# Designing a nanobody against a JAB domain-containing protein

The site on this JAB domain-containing protein, from candidate phyla bacteria, mixes acidic, basic and nonpolar side chains across helices, strands and loops. A binder has to cover the greasy parts without stripping water from charges that it cannot pair.

Target sequence: MIVTPEERRAIEQQAVAEYPYEACGVIMTRGRERRLLRCRNAQNELHARDPHRFPRDGRTAYRIDDADRLRMIRLEQDGWSVAVIYHSHVDAGAYFSATDRQQALLQGEPLYPDVTYLVVSVVDRRVAGAAAFRWDPAARDFVPVPLGEPWAGPPAPPAPVERPGERR

Starting nanobody (VHH): QVQLAESGGGLVQPGGSLRLSCSASGGIVDFLGMGWYRQAPGKQRELVASIMRGKTDITNYADSVKGRFTISRDNVEKRVYLEMNNLKPEDTAVYYCNAFIYLADYWGQGTQVTVSS

In silico complex, binder last:
Amino acid sequence: MIVTPEERRAIEQQAVAEYPYEACGVIMTRGRERRLLRCRNAQNELHARDPHRFPRDGRTAYRIDDADRLRMIRLEQDGWSVAVIYHSHVDAGAYFSATDRQQALLQGEPLYPDVTYLVVSVVDRRVAGAAAFRWDPAARDFVPVPLGEPWAGPPAPPAPVERPGERR
Amino acid sequence: QVQLAESGGGLVQPGGSLRLSCSASGGIVDFLGMGWYRQAPGKQRELVASIMRGKTDITNYADSVKGRFTISRDNVEKRVYLEMNNLKPEDTAVYYCNAFIYLADYWGQGTQVTVSS
Repeated sequence: MIVTPEERRAIEQQAVAEYPYEACGVIMTRGRERRLLRCRNAQNELHARDPHRFPRDGRTAYRIDDADRLRMIRLEQDGWSVAVIYHSHVDAGAYFSATDRQQALLQGEPLYPDVTYLVVSVVDRRVAGAAAFRWDPAARDFVPVPLGEPWAGPPAPPAPVERPGERR
Repeated sequence: QVQLAESGGGLVQPGGSLRLSCSASGGIVDFLGMGWYRQAPGKQRELVASIMRGKTDITNYADSVKGRFTISRDNVEKRVYLEMNNLKPEDTAVYYCNAFIYLADYWGQGTQVTVSS
């Protein structure tokens, strides 16, 4: 099980509430214990402060802020591990974009080989779907993994839609 | 606020050695991965070496430095080092420390390494 029903509801609420900006966060585990950390997306501040380094704003990119990352570090020191990293796509499908892939790799090696990436699609302020992805060492790429029941009503778009800022 | 600081740069003769060090302030002491990049005048920034935390650490090197440079991590002092041996004039550059944790990277201000006779 990638997310519990309670975690799904909280993630959906966050993603809708933060529209038209990307929501982000993590699910951490310790044994059978689970903890959802809904994180602040610092991308708008970074874009405003340094648009050369951060050319996209929070509509097409996310960055978990430093305070939330410090919380995650302290939890790891207390035996927690990151199991799920999630973010939302705004007015786009639930696919693993080229930018998402680039952020998950360092020189072609996965930064988090055991983590599940969850992408939640929010279109017109409503959750339109979700997809999960994991690193497959044999394929040397991220592959979709089953989420169970669909996160929103349908339909099933035939292919992912690229967000406007991702080709820059 | 997390900040990285490089040290150990300087002027050295060809064939000489330097050790670069990178430390962090602002509360983060364990990074998932760290690396060294360099940029010579008029050139693009390029990866020199990286080290990723795992059950055993995973290191990678640019072809131009393999066998001459060694990246290492000191878990007691919470530092990352780049040992640079048999330095050549083409190693002249500003060297930047880079660190990764939780889908974000951090960069230092850079330290100059100059290799000249």

All structures and outcomes here were computed, and none was measured. Residues are numbered sequentially along each chain, not by an antibody scheme. Each step edited the best design so far, called the reference, and was compared with it. The first reference was the starting nanobody, which could not be placed reliably on the target.

## Step 1: Y102V+L103V

Y102V+L103V scored below the reference and was dropped. Two large side chains in the binder's CDR3 became small, branched valines. Neither design had a dependable pose, so contacts could not explain the difference.

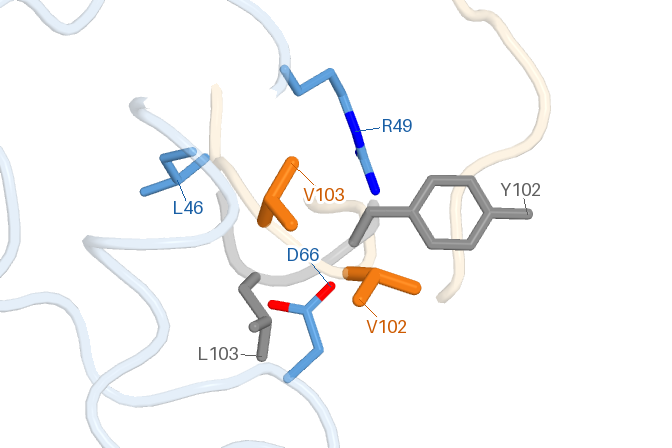
Y102V+L103V, with the old binder laid onto the new pose, old side chains in gray, new ones in orange, and target Leu46, Arg49 and Asp66 in blue. Dashes in these pictures mark polar contacts in a single prediction; only those that persist from model to model count as bonds in the text.

## Step 2: G27Q

G27Q left predicted binding about the same and was not kept. A flexible CDR1 glycine gained a polar side chain, but the nanobody's placement remained uncertain.

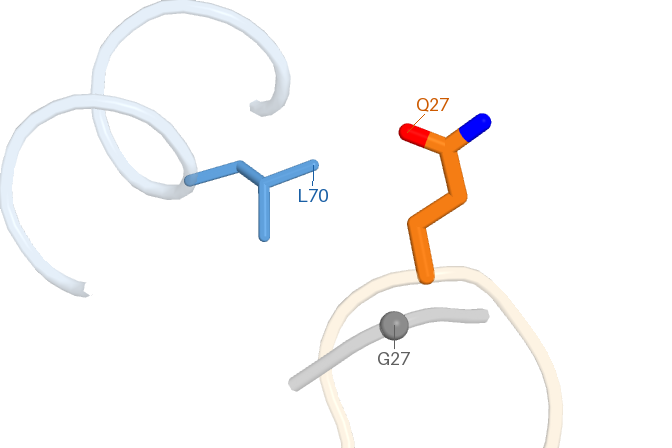
G27Q with target Leu70.

## Step 3: Y106E

Y106E was predicted to bind more tightly and became the reference. The nanobody now had a defined pose, in which its CDR3 Glu106 formed salt bridges with target Arg63 and Arg69. Pairing with two positive charges, which neutral tyrosine cannot offset, probably outweighed repulsion from the target's nearby Asp66.

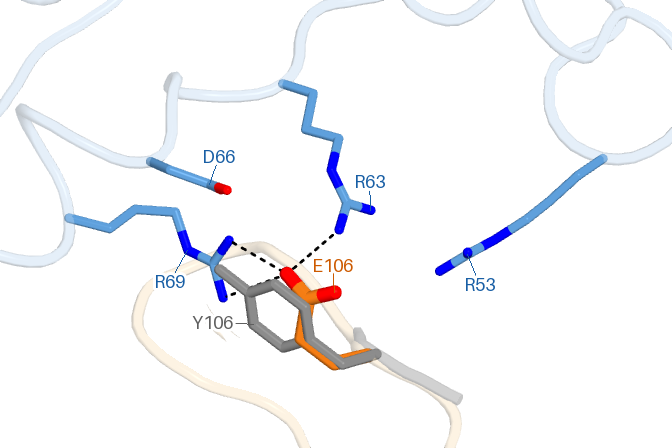
Y106E with target Arg53, Arg63, Asp66 and Arg69.

## Step 4: F100Y+A104Y

F100Y+A104Y scored about level with the reference and was set aside. In CDR3, Tyr100 lay against target Leu106 and Leu111, as phenylalanine had. Tyr104 kept alanine's contacts with target Arg63 and Arg69 and reached Ile64, hydrogen bonding to its backbone. Binder Ser50 gained a hydrogen bond to target Gln107, but binder Asp105 lost its salt bridge to Arg63, so the changes may have cancelled.

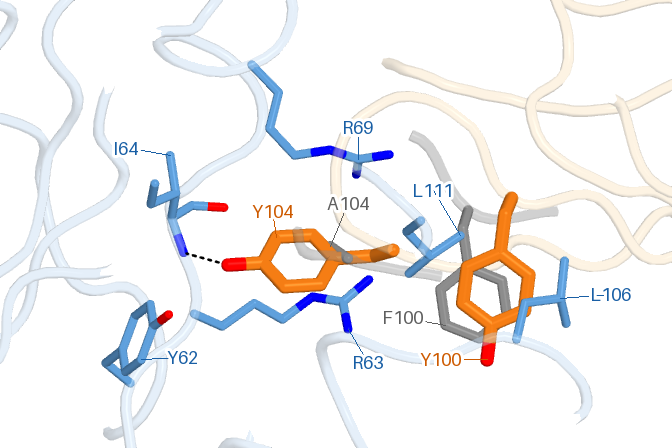
F100Y+A104Y with target Arg63, Ile64, Arg69, Leu106 and Leu111.

## Step 5: M52Y+F100M

With M52Y+F100M, predicted binding was weaker, and the reference stood. CDR2 Met52 had touched target Leu106, Glu109 and Leu111; tyrosine traded both leucines for contact with Pro110 and a hydrogen bond to its backbone. Binder Met100 kept Leu111 but lost Leu106. Poorer coverage of these leucines was a plausible cause, though either edit could have been responsible.

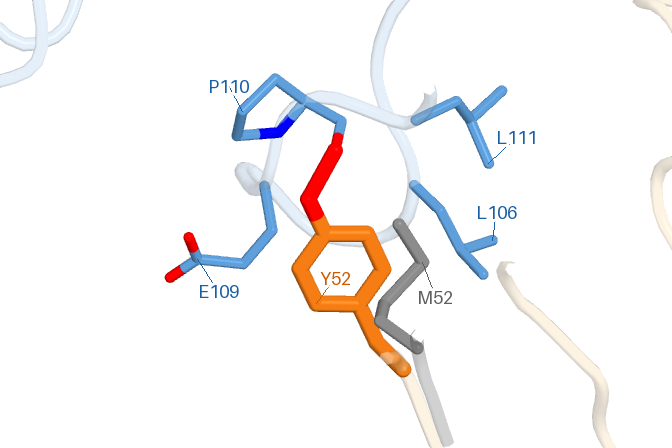
M52Y with target Leu106, Glu109, Pro110 and Leu111.

## Step 6: L32F+S50R

L32F+S50R was expected to reduce affinity and was discarded. CDR1 Phe32 met target Tyr112, as leucine had. CDR2 Ser50 had only grazed target Gln107, whereas arginine hydrogen bonded to it and reached Leu106. However, binder Leu47 lost Gln107, binder Asp105 lost backbone hydrogen bonds to target Arg53 and Arg63, and binder Asp30 approached the like-charged target Glu76. The added bulk may have shifted the interface.

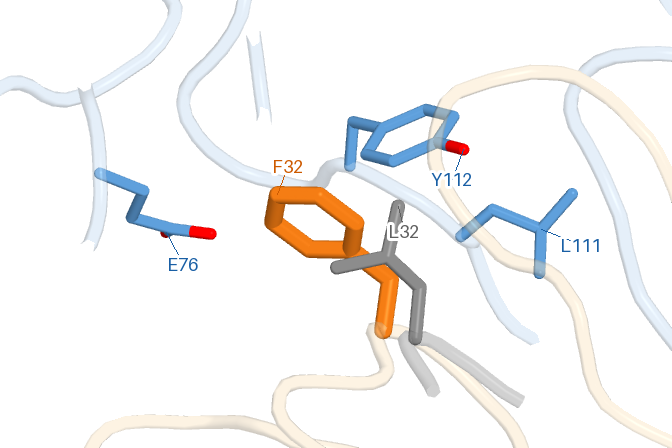
L32F with target Glu76, Leu111 and Tyr112.

## Step 7: Y102D+A104Q

Y102D+A104Q scored far below the reference and was rejected. Binder Tyr102 had nestled among target Arg69, Met72, Ile73, Glu76 and Val82, hydrogen bonding to Glu76, while binder Ala104 rested on Arg63 and Arg69. The variant could no longer be placed reliably. Aspartate would remove the ring's packing and bring a negative charge toward Glu76, although its effect was not separated from the glutamine's.

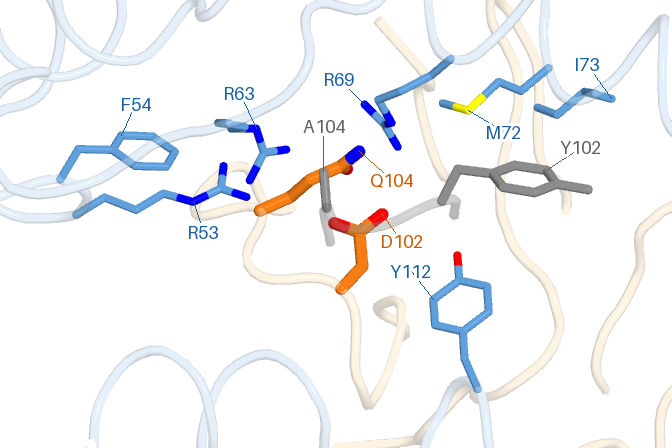
Y102D+A104Q laid onto the earlier design's pose, with target Arg63, Arg69, Met72, Ile73 and Tyr112.

## Step 8: L32A+L103F

The L32A+L103F variant was expected to be a stronger binder, and both edits were carried forward. CDR3 Leu103 had contacted target Ile64, Ile85 and Tyr112. Phenylalanine gave up Ile64 and a backbone hydrogen bond to Tyr112, and sat among the target's Ile85, Ala104, Tyr112 and Tyr117. In CDR1, Ala32 withdrew from Tyr112, while Phe31 settled against target Ile73, Glu76 and Gln77. A ring may suit the aromatic surroundings of position 103, and alanine may have made room, but neither edit was tested alone.

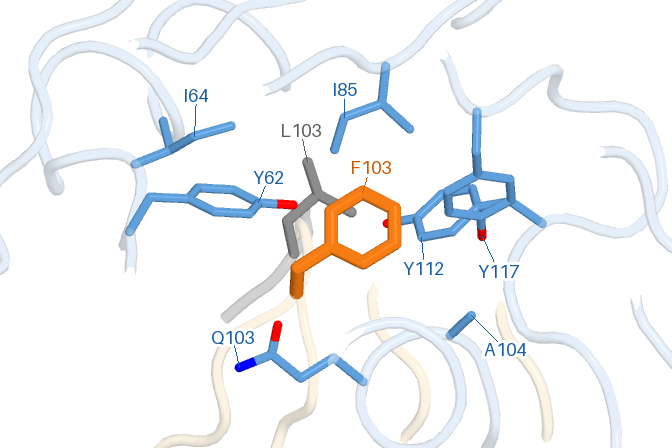
L103F with target Ile64, Ile85, Ala104, Tyr112 and Tyr117.

## Step 9: S50Y+D105I

S50Y+D105I was predicted to bind far more weakly and went no further. Binder Tyr50 added target Gln107 to serine's contact with Leu106. CDR3 Ile105 lost aspartate's backbone hydrogen bond to target Arg63 and found no lasting partner. Losing an acid beside the target's arginines, crowding at position 50, or both could account for the drop.

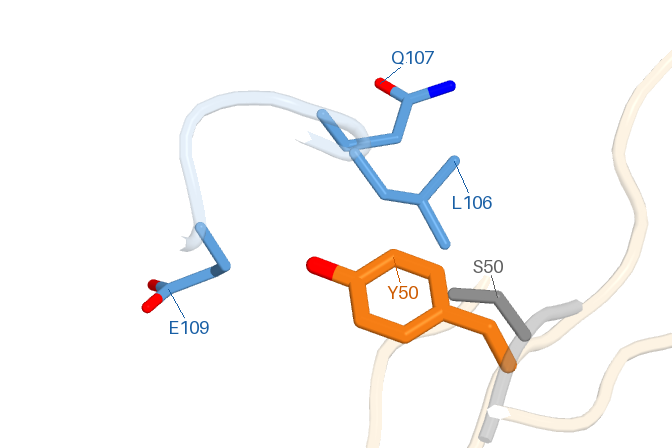
S50Y with target Leu106, Gln107 and Glu109.

## Step 10: D30A

D30A scored far below the reference and was dropped. Neither residue at this CDR1 position touched the target consistently. Binder Ile28 gained contact with target Ile73 and binder Phe100 lost target Gln103, but these shifts did not explain so large a decline.

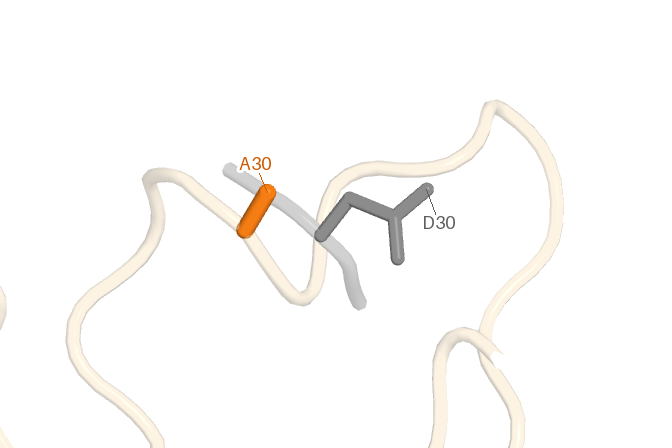
D30A, with no target residue close enough to be drawn.

## Step 11: I58K+I101L

I58K+I101L was expected to enhance affinity and gave the new reference. CDR2 Ile58 had lacked a regular partner, whereas lysine lay against target Glu109 and formed a salt bridge with it. CDR3 Leu101 preserved isoleucine's backbone hydrogen bond to target Arg69 and contact with Ile73. Binder Asp105 also gained a salt bridge to target Arg63. The new charge pairs offered a likely explanation, though the edits were not separated.

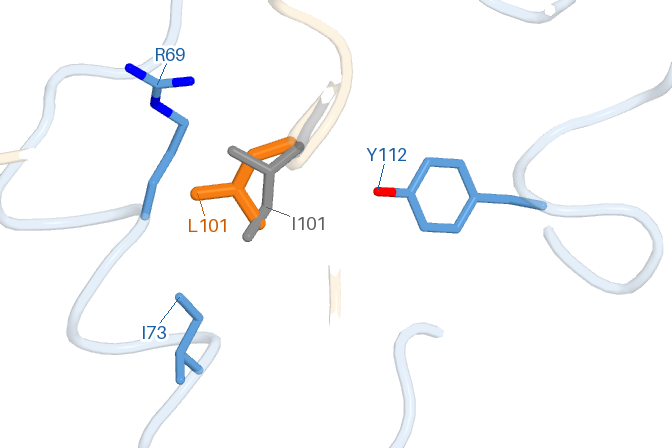
I101L with target Arg69, Ile73 and Tyr112.

## Step 12: G54K+K55L

Predicted binding was essentially unchanged by G54K+K55L, which was not adopted. Neither CDR2 position engaged the target before or after.

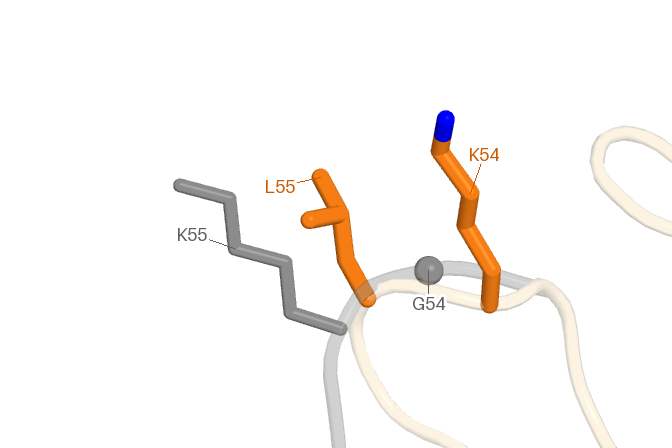
G54K+K55L, with no target residue near enough to show.

## Step 13: G54K

G54K alone scored on a par with the reference, which stayed in place. The lysine again found no partner. Binder Arg53 gained a hydrogen bond to target Tyr112, while binder Ser50 lost target Leu106. Together with step 12, this suggested that K55L also mattered little.

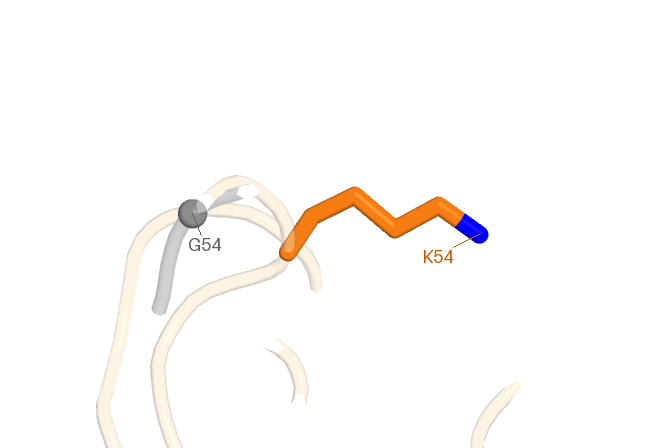
G54K, with no target residue within drawing distance.

## Step 14: K55L+E106Y

K55L+E106Y made predicted binding far weaker and was rejected. Restoring the binder's Tyr106 replaced the salt bridges to target Arg63 and Arg69 with hydrogen bonds to Asp66 and Arg69. Binder Val2 lost its hold on Asp66, and binder Leu101 its backbone bond to Arg69. Since Leu55 made no lasting contact and had seemed harmless earlier, losing the glutamate was the probable cause.

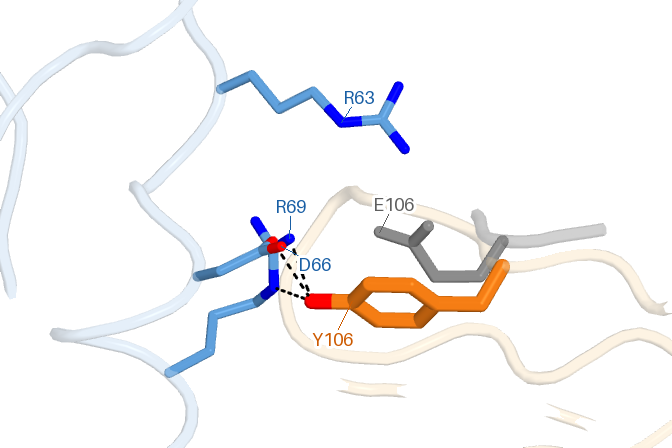
E106Y with target Arg63, Asp66 and Arg69.

## Step 15: L101Q+D105Q

The L101Q+D105Q variant was expected to be a much weaker binder and was discarded. Binder Asp105 had held target Arg53 and Arg63 through salt bridges and backbone hydrogen bonds; neutral glutamine merely brushed Arg53. Binder Gln101 kept target Ile73 but exchanged the backbone bond to Arg69 for a hydrogen bond to Glu76. As in step 9, the missing acid was a plausible cause but was not isolated.

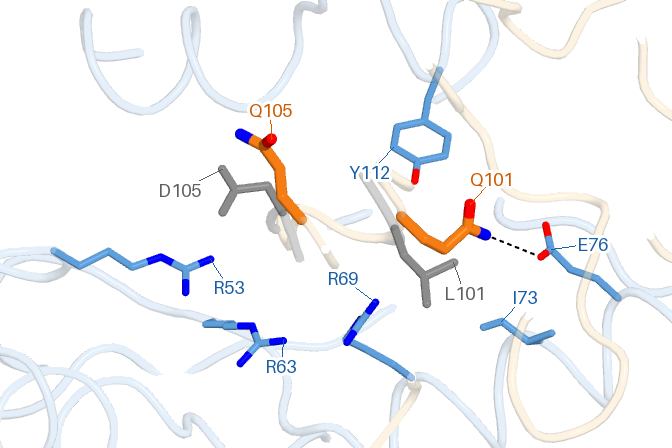
L101Q+D105Q with target Arg53, Arg63, Arg69, Ile73 and Glu76.

## Step 16: F100P

F100P scored far below the reference and was not kept. Binder Phe100 had rested against target Gln103 and Leu111, and with proline no reliable pose remained. Proline removes the aromatic ring and the backbone NH and restricts the chain, so it may have distorted the base of CDR3.

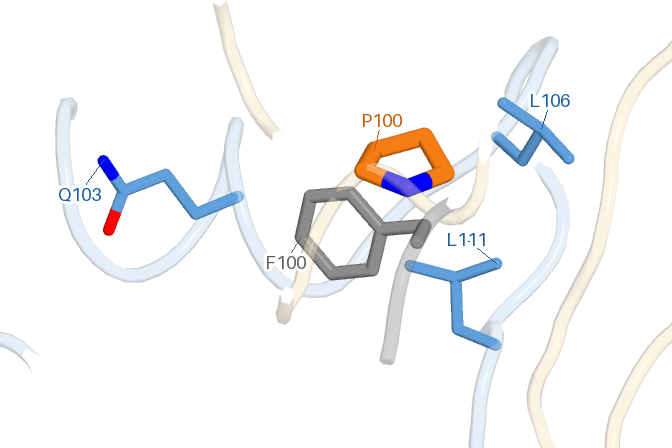
F100P with target Gln103, Leu106 and Leu111.

## What the target wants from a binder

The best design came from step 11 and carried L32A+I58K+I101L+L103F+Y106E. It scored far above the start, and its interface was modelled with confidence.

Final sequence: QVQLAESGGGLVQPGGSLRLSCSASGGIVDFAGMGWYRQAPGKQRELVASIMRGKTDKTNYADSVKGRFTISRDNVEKRVYLEMNNLKPEDTAVYYCNAFLYFADEWGQGTQVTVSS

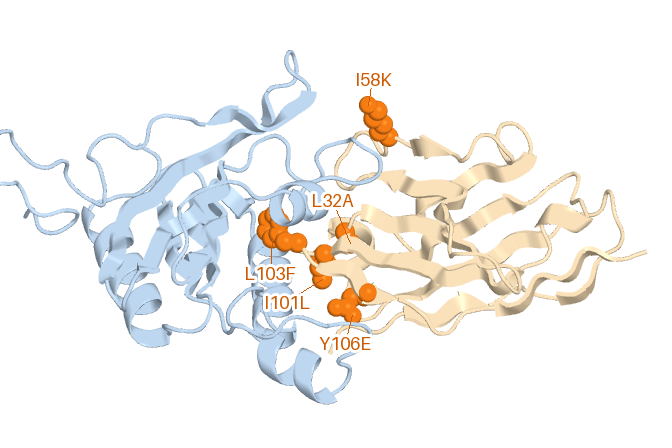
The final complex, with the target pale blue, the binder pale orange, and side chains that differ from the start as orange spheres.

The predictions favor a CDR3 that combines rings with acids. Glu106, facing target Arg63 and Arg69, had the clearest support, and its neighbor Asp105 paired with target Arg53 and Arg63. Aromatic side chains are favored at binder position 100 against target Leu111, at 102 along the target helix from Arg69 to Glu76, and at 103 among target Ile85, Tyr112 and Tyr117.

Around this core, the favored binder has Phe31 and Leu101 against target Ile73, a small residue at 32, nonpolar Met52 over target Leu106 and Leu111, and Lys58 opposite target Glu109. These preferences rest on contacts and paired edits, so they are less certain. Binder positions 54 and 55 tolerated the changes tried.

The predictions argue against removing the binder's acids at 105 and 106, placing proline at 100, or replacing Asp30 with alanine despite its lack of contacts. Paired edits also caution against bulky residues at 50 and small or acidic ones at 102.